# Side-chain recognition between a helical minibinder and a P-II protein

The target is a P-II family nitrogen regulator from Chloroflexia. Its binding site is a largely hydrophobic face of β-strands, bordered by loops and helical segments.

Target sequence: MFHMVFLVLAESEQLNAVVEAWQAEGVHDITVLQSKSLMPLRDRCRRDDLPLFPSLADIFENDEFDHFTLFTVVADAQIDQLIAAAERQIGDLNEPGNGALFALPVSRMKGVLRKH

Starting sequence of the 90-residue minibinder: SDLEDLYEILWNRNLAPVFRQAAPKIVEVFRRMAQNVLDESGDPGDPEAIADAADLVQSGREVAQEALDMADAFDRMAEAVRRRLERRHH

Structure prediction before any mutation:
Amino acid sequence: MFHMVFLVLAESEQLNAVVEAWQAEGVHDITVLQSKSLMPLRDRCRRDDLPLFPSLADIFENDEFDHFTLFTVVADAQIDQLIAAAERQIGDLNEPGNGALFALPVSRMKGVLRKH
Amino acid sequence: SDLEDLYEILWNRNLAPVFRQAAPKIVEVFRRMAQNVLDESGDPGDPEAIADAADLVQSGREVAQEALDMADAFDRMAEAVRRRLERRHH
Repeated sequence: MFHMVFLVLAESEQLNAVVEAWQAEGVHDITVLQSKSLMPLRDRCRRDDLPLFPSLADIFENDEFDHFTLFTVVADAQIDQLIAAAERQIGDLNEPGNGALFALPVSRMKGVLRKH
Repeated sequence: SDLEDLYEILWNRNLAPVFRQAAPKIVEVFRRMAQNVLDESGDPGDPEAIADAADLVQSGREVAQEALDMADAFDRMAEAVRRRLERRHH
């Protein structure tokens, strides 16, 4: 069974290191999507530094930030390898601000790994 | 808390456009894989290669639709949290 794995990067400068790490795991068909966000995924402020009650208008007045998202299709057995490889470069994905990984199931995938 | 709600609104609103923008790229990736299956078969009329390529195209459409559904879910969550926050301050 296969999944499409998405990794939303917290910092744009992480792109090359993560791509190289995934290629070292044998994944070569990596798609890069430039994405936008309303704030960096990595928390730039300590919680005690935030305004007590910022208005919703203040949220929507912030500039959009460019981020990269990687995605690739892999066998289920490779997912943990990709997670570990990414975490070596960007840190524990369970920690806030280190990006986010999603895996969407592919219902049918046959013939892709054929060799003649 | 208000801070937790604000972060949750922003988090979900950041993710929705990512998945919407990903959907057409997902279709493209699967169409390319389907074409590679046909090209590698050596027989353009091979029924197994044709069926495999069709299955890949279908899978790409399904994954792309899942990405669009996730984007909509992120927007709905952000809106629900926003309304909760506004109720506390009205």

The target's Met4, Phe6, Val8, Phe71, Val73, Phe102 and Leu104 form the nonpolar floor of the site. More polar borders run from Ser35 to Ser37 and along the loop containing Ser107, Arg108 and Lys110. The binder meets this surface with two helices.

All structures and outcomes described here come from structure prediction, with no measurement of binding behind them. Each round modifies the working design, the best variant so far, and is judged against it.

## 1. Y7F

Y7F, in helix 1, is predicted to be neutral and is not kept. The binder's Tyr7 only grazes target Cys45, whereas phenylalanine, lacking the hydroxyl, rests against Arg47 and Pro96. Other contacts shift, and binder Leu10 loses target Ile59, so gains and losses may cancel.

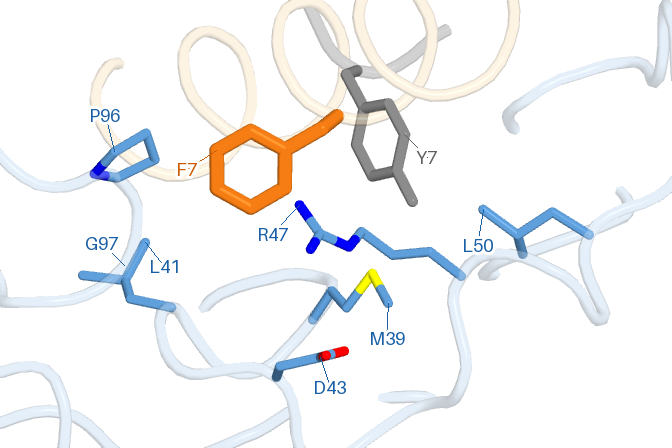
Y7F, with the old side chain in gray, the new one in orange, and target residues including Arg47 and Pro96 in blue. In every panel, a dashed line is a polar contact in that particular model; the text counts only contacts that most of the models share.

## 2. L10W and S59W

Together, L10W and S59W are predicted to be strongly deleterious. In the working design, Leu10 touches target Ile59, and Ser59 of helix 2 hydrogen-bonds to the backbone of target Arg108. The variant cannot be placed reliably on the target. Tryptophan may be too bulky at either position, but the two effects cannot be separated.

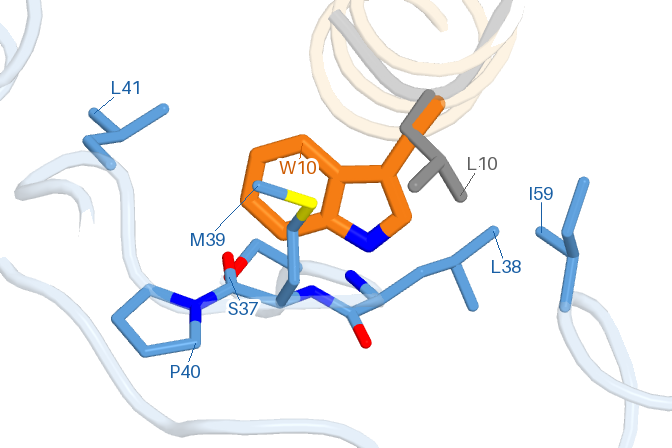
L10W, superimposed on the earlier design's pose, near target Ser37 to Leu41 and Ile59.

## 3. A22W

With A22W, the modelled interface deteriorates. Ala22 of helix 1 sits against target Phe6, and tryptophan extends that reach to Val8, Thr69 and Phe102. However, binder Val18 loses target Thr69 and binder Phe19 loses target Phe6. The indole seems to crowd out its neighbors, a cost that new hydrogen bonds elsewhere do not repay.

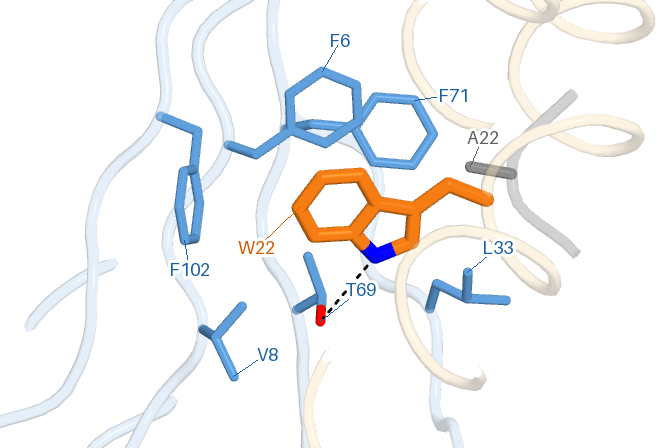
A22W among target Phe6, Val8, Thr69 and Phe102.

## 4. F30Y

F30Y is predicted to weaken binding greatly. The binder's Phe30 lies among target Met4, Val73 and Val106, while the tyrosine variant yields no dependable complex. The added hydroxyl probably finds neither room nor a hydrogen-bond partner among these nonpolar side chains.

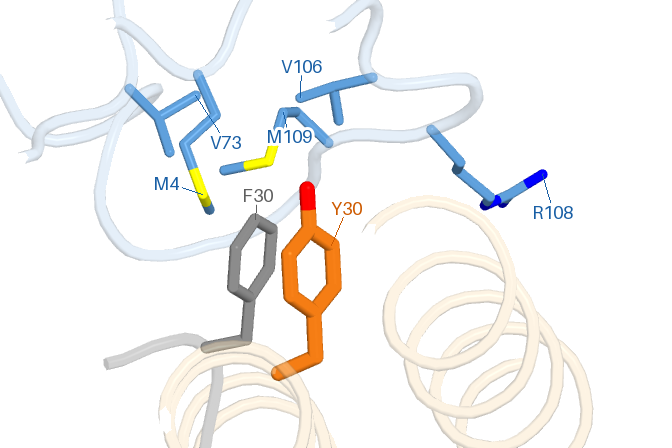
F30Y beside target Met4, Val73 and Val106.

## 5. I26L and L56E

The combination of I26L and L56E comes out far behind in the prediction, and its placement is uncertain. Binder Ile26 contacts target Met4, Phe6 and Phe71, and binder Leu56 covers target Met109 and Val112. One substitution moves a branch point, and the other brings a charge to a hydrophobic patch. Either could be responsible.

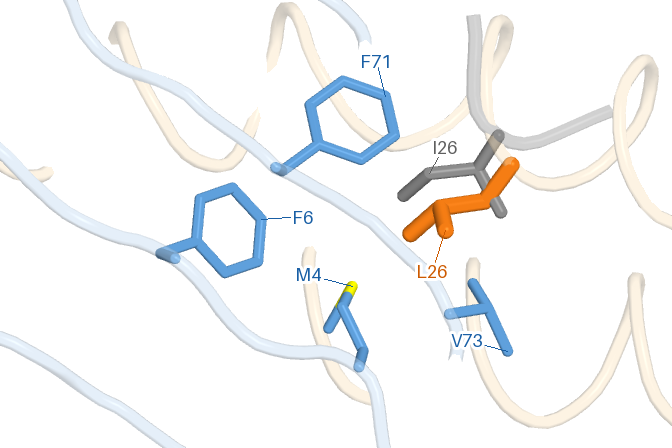
I26L with target Met4, Phe6, Phe71 and Val73.

## 6. I26V

Predicted binding is improved by I26V, which enters the working design. Valine keeps isoleucine's contacts with target Met4, Phe6 and Phe71, while binder Arg82 loses target Leu56. These contacts do not explain the gain. Possibly a side chain that is still β-branched, but one carbon smaller, fits more easily against the strands.

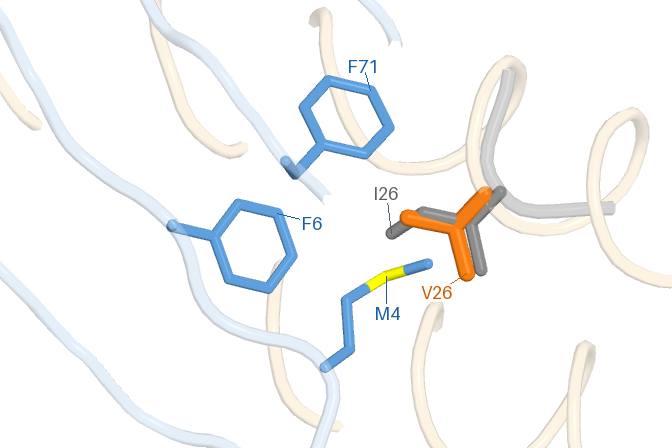
I26V facing target Met4, Phe6 and Phe71.

## 7. A67L

A67L, in helix 2, is predicted to be deleterious. Alanine just brushes target Leu104, whereas leucine engages it along with Met4 and Phe6. Although helix 1 gains some contacts, binder Val26 loses target Phe6 and binder Val63 loses target Leu104. As in round 3, a larger side chain appears to compete for surface already covered.

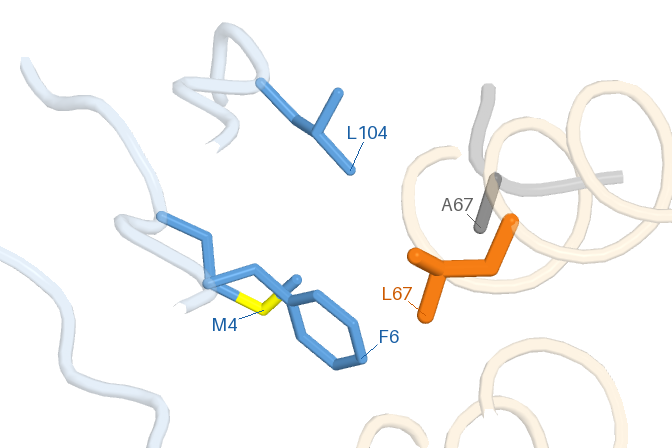
A67L next to target Met4, Phe6 and Leu104.

## 8. L15D and V26I

When L15D is combined with V26I, predicted binding is sharply reduced. Binder Leu15 rests on target Val8 and binder Val26 on target Met4, Phe6 and Phe71, but the variant has no reliable binding mode. Since the starting design accommodates Ile26, the likelier main cause is a carboxylate on the nonpolar floor, although L15D is not tested alone.

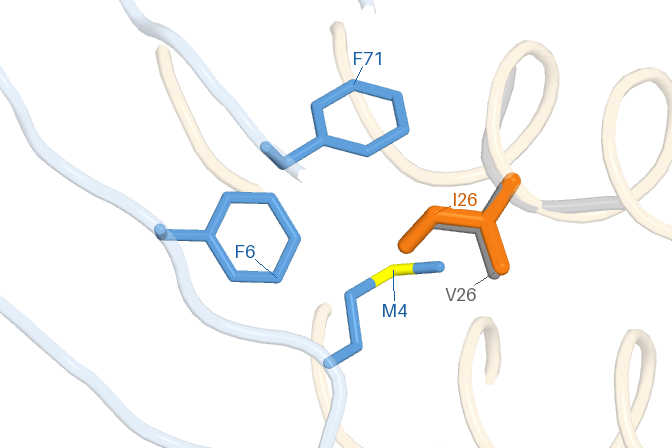
V26I against target Met4, Phe6 and Phe71.

## 9. V26L

V26L is predicted to be severely deleterious. Valine's fit against target Met4, Phe6 and Phe71 gives way to a complex that cannot be modelled with confidence. The order at binder position 26 is thus valine, isoleucine and, far behind, leucine. Because the last two are isomers, shape seems to matter more than volume. Leu26 may therefore also have contributed to the result of round 5.

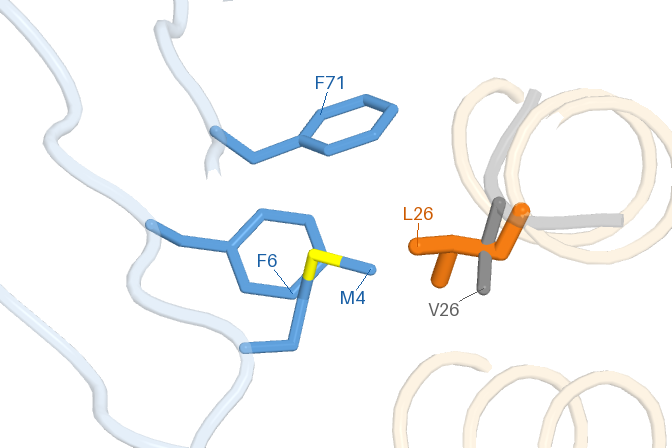
V26L with target Met4, Phe6 and Phe71.

## 10. N14H

The modelled interface improves with N14H, and the substitution is carried forward. Asn14 of helix 1 makes only glancing contact with target Ser37 and His67, while histidine settles against both. The imidazole ring offers more surface yet remains able to form hydrogen bonds, which plausibly suits this polar border.

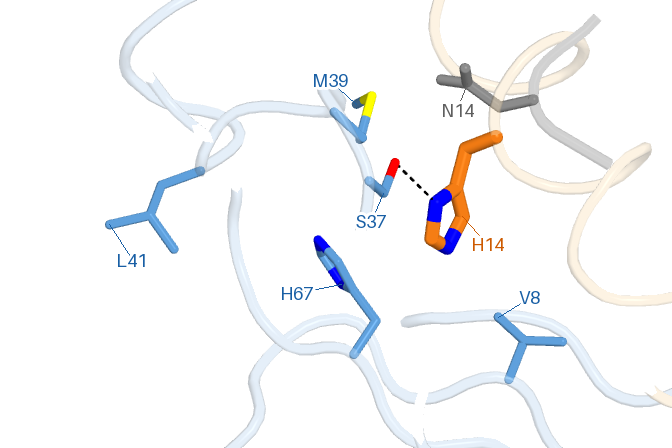
N14H near target Ser37, Met39 and His67.

## 11. F19L

F19L comes out far behind in the prediction. The binder's Phe19 spans target Phe6 and Phe102, but leucine scarcely reaches Phe6 and loses Phe102. A new contact between binder Leu15 and target Ala100 does not compensate. Hydrophobicity alone appears insufficient where a broad, flat ring can join an aromatic cluster.

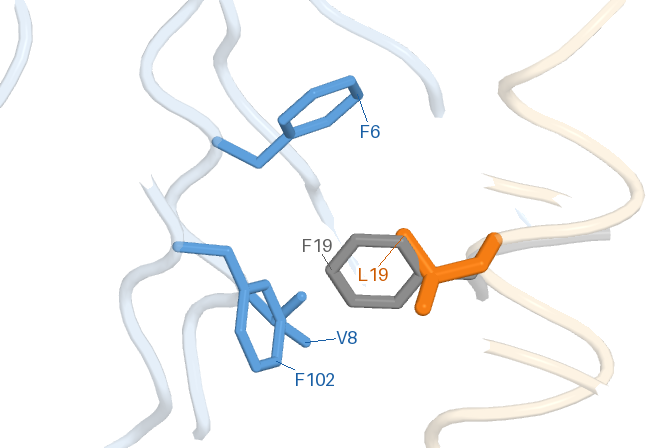
F19L beside target Phe6, Val8 and Phe102.

## 12. P17N and E66Q

P17N and E66Q are jointly predicted to strengthen binding, and both join the working design. Binder Pro17 has no persistent contact, whereas Asn17 hydrogen-bonds to the backbone of target Lys36. In helix 2, Glu66 only skims target Leu104 and Pro105, whereas Gln66 hydrogen-bonds to the Pro105 backbone.

An amide can donate a hydrogen bond to a backbone carbonyl, which neither proline nor a carboxylate can do. Removing proline may also steady helix 1. The share owed to each substitution is unknown.

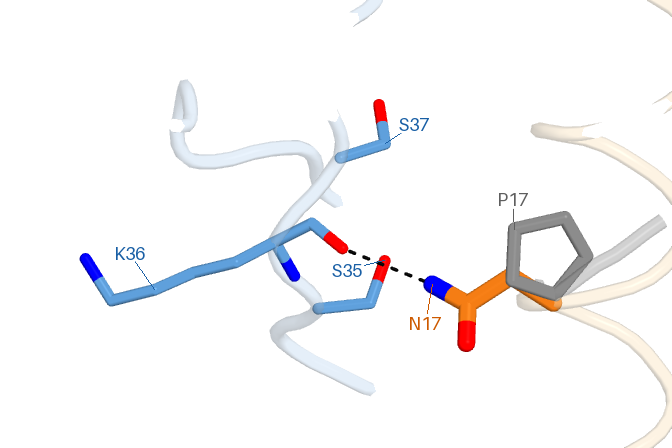
P17N alongside target Ser35, Lys36 and Ser37.

## 13. N17G and V63A

Predicted binding is reduced by N17G with V63A. Glycine gives up the hydrogen bond to target Lys36. Binder Val63 touches target Met4, Leu104 and Val106, of which alanine retains only Met4. The hydrogen bond from binder His14 to target Ser37 also disappears. Both truncations remove interactions, so neither can be singled out.

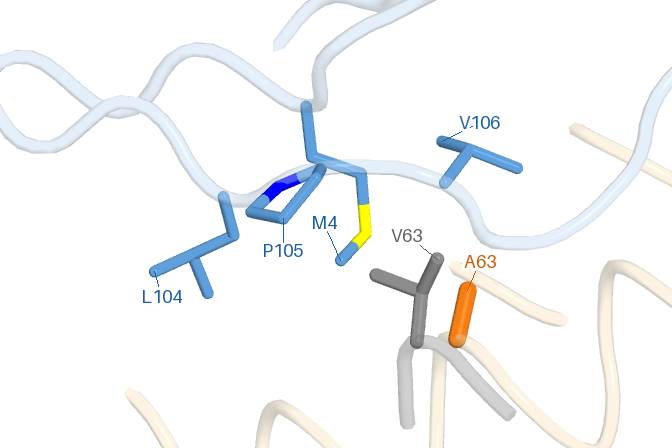
V63A among target Met4, Leu104, Pro105 and Val106.

## 14. F19Y and Q66D

The pair F19Y and Q66D is predicted to weaken binding. Binder Tyr19 preserves the ring contacts with target Phe6 and Phe102. Binder Asp66 lies against target Leu104 but lacks glutamine's hydrogen bond to Pro105. The penalty could reflect that lost bond, a hydroxyl in nonpolar surroundings, or both.

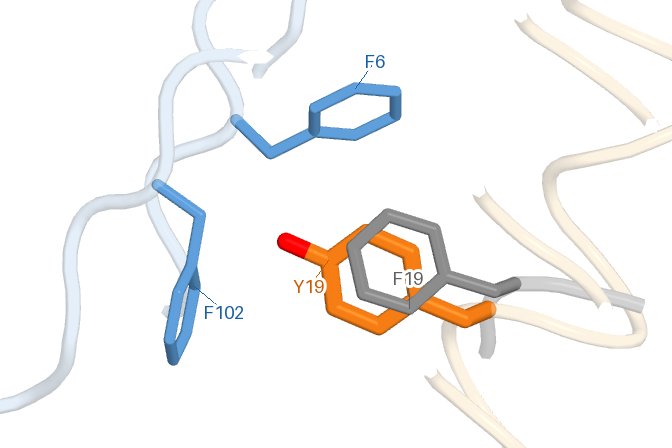
F19Y with target Phe6 and Phe102.

## 15. L3E

L3E leaves predicted binding essentially unchanged and is not adopted. Near the start of helix 1, neither the working design's leucine nor the new glutamate holds a consistent contact with the target, which probably explains why a charge is tolerated. Binder His14 loses its hydrogen bond to target Ser37 at no evident cost.

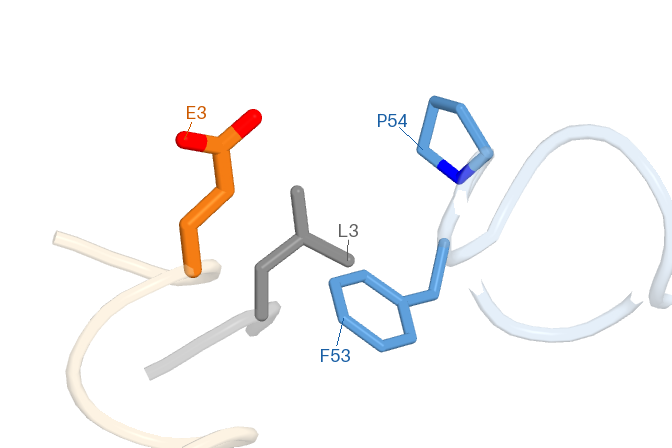
L3E with target Phe53 and Pro54.

## 16. F19N and E62R

With F19N and E62R, the modelled interface deteriorates markedly. Binder Asn19 loses target Phe6 and hardly meets Phe102. In helix 2, Glu62's hydrogen bond to target Ser107 becomes a marginal contact by arginine. Round 11 suggests that losing the aromatic ring could be enough, though E62R may add to the effect.

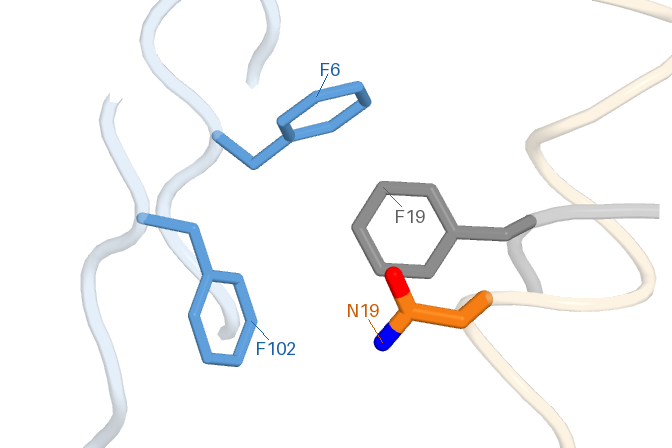
F19N near target Phe6 and Phe102.

## 17. K25L

K25L is predicted to be neutral, so the working design keeps its lysine. Binder Lys25 already leans on target Phe71, presumably through its aliphatic stem. Leucine keeps that contact and adds target Leu33, but the extra nonpolar contact brings no clear advantage.

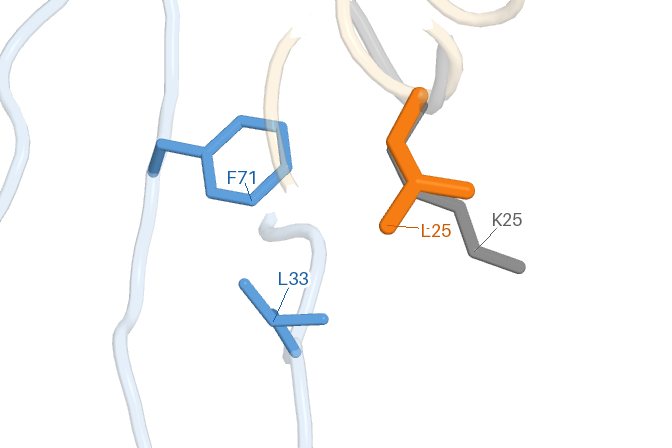
K25L beside target Leu33 and Phe71.

## What the target asks of a binder

The best design is that of round 12, carrying N14H, P17N, I26V and E66Q. It comes out far ahead of the starting design in the prediction, and its interface is modelled with confidence.

Final sequence: SDLEDLYEILWNRHLANVFRQAAPKVVEVFRRMAQNVLDESGDPGDPEAIADAADLVQSGREVAQQALDMADAFDRMAEAVRRRLERRHH

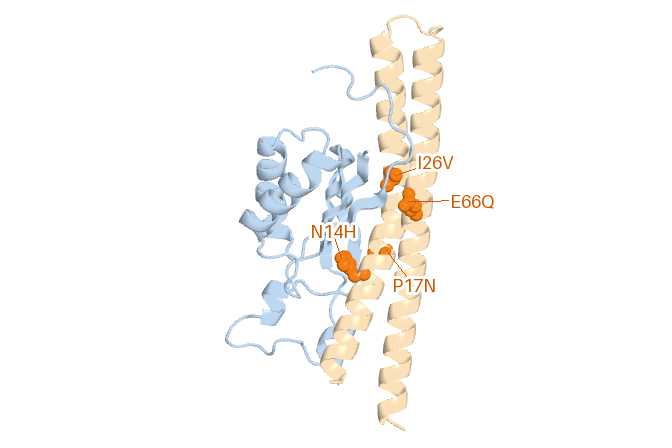
The final complex, with the target in pale blue, the binder in pale orange, and side chains that differ from the start as orange spheres.

The predictions favor closely fitted hydrophobic residues over the target's strands. Binder position 19 does best with phenylalanine against target Phe6 and Phe102, position 26 with a small, β-branched valine, and position 30 with phenylalanine among target Met4, Val73 and Val106. The binder's Leu15, Leu56 and Val63 extend this nonpolar face, though the evidence for them comes from paired substitutions.

At the borders, the predictions favor polar side chains: histidine at binder position 14 against target Ser37 and His67 and, taken together, amides at 17 and 66 that reach the target backbone. The best design also retains hydrogen bonds from its Ser59 and Glu62 to the target's Arg108 and Ser107, respectively.

The changes to avoid, according to the predictions, are extra bulk at binder positions 22 and 67, leucine at 26, a hydroxyl on the ring at 30, loss of the ring at 19 and, probably, charge on the nonpolar face. Positions 3 and 25 tolerate the substitutions tried. On this target, a side chain's fit among its neighbors appears to matter more than how much surface it reaches.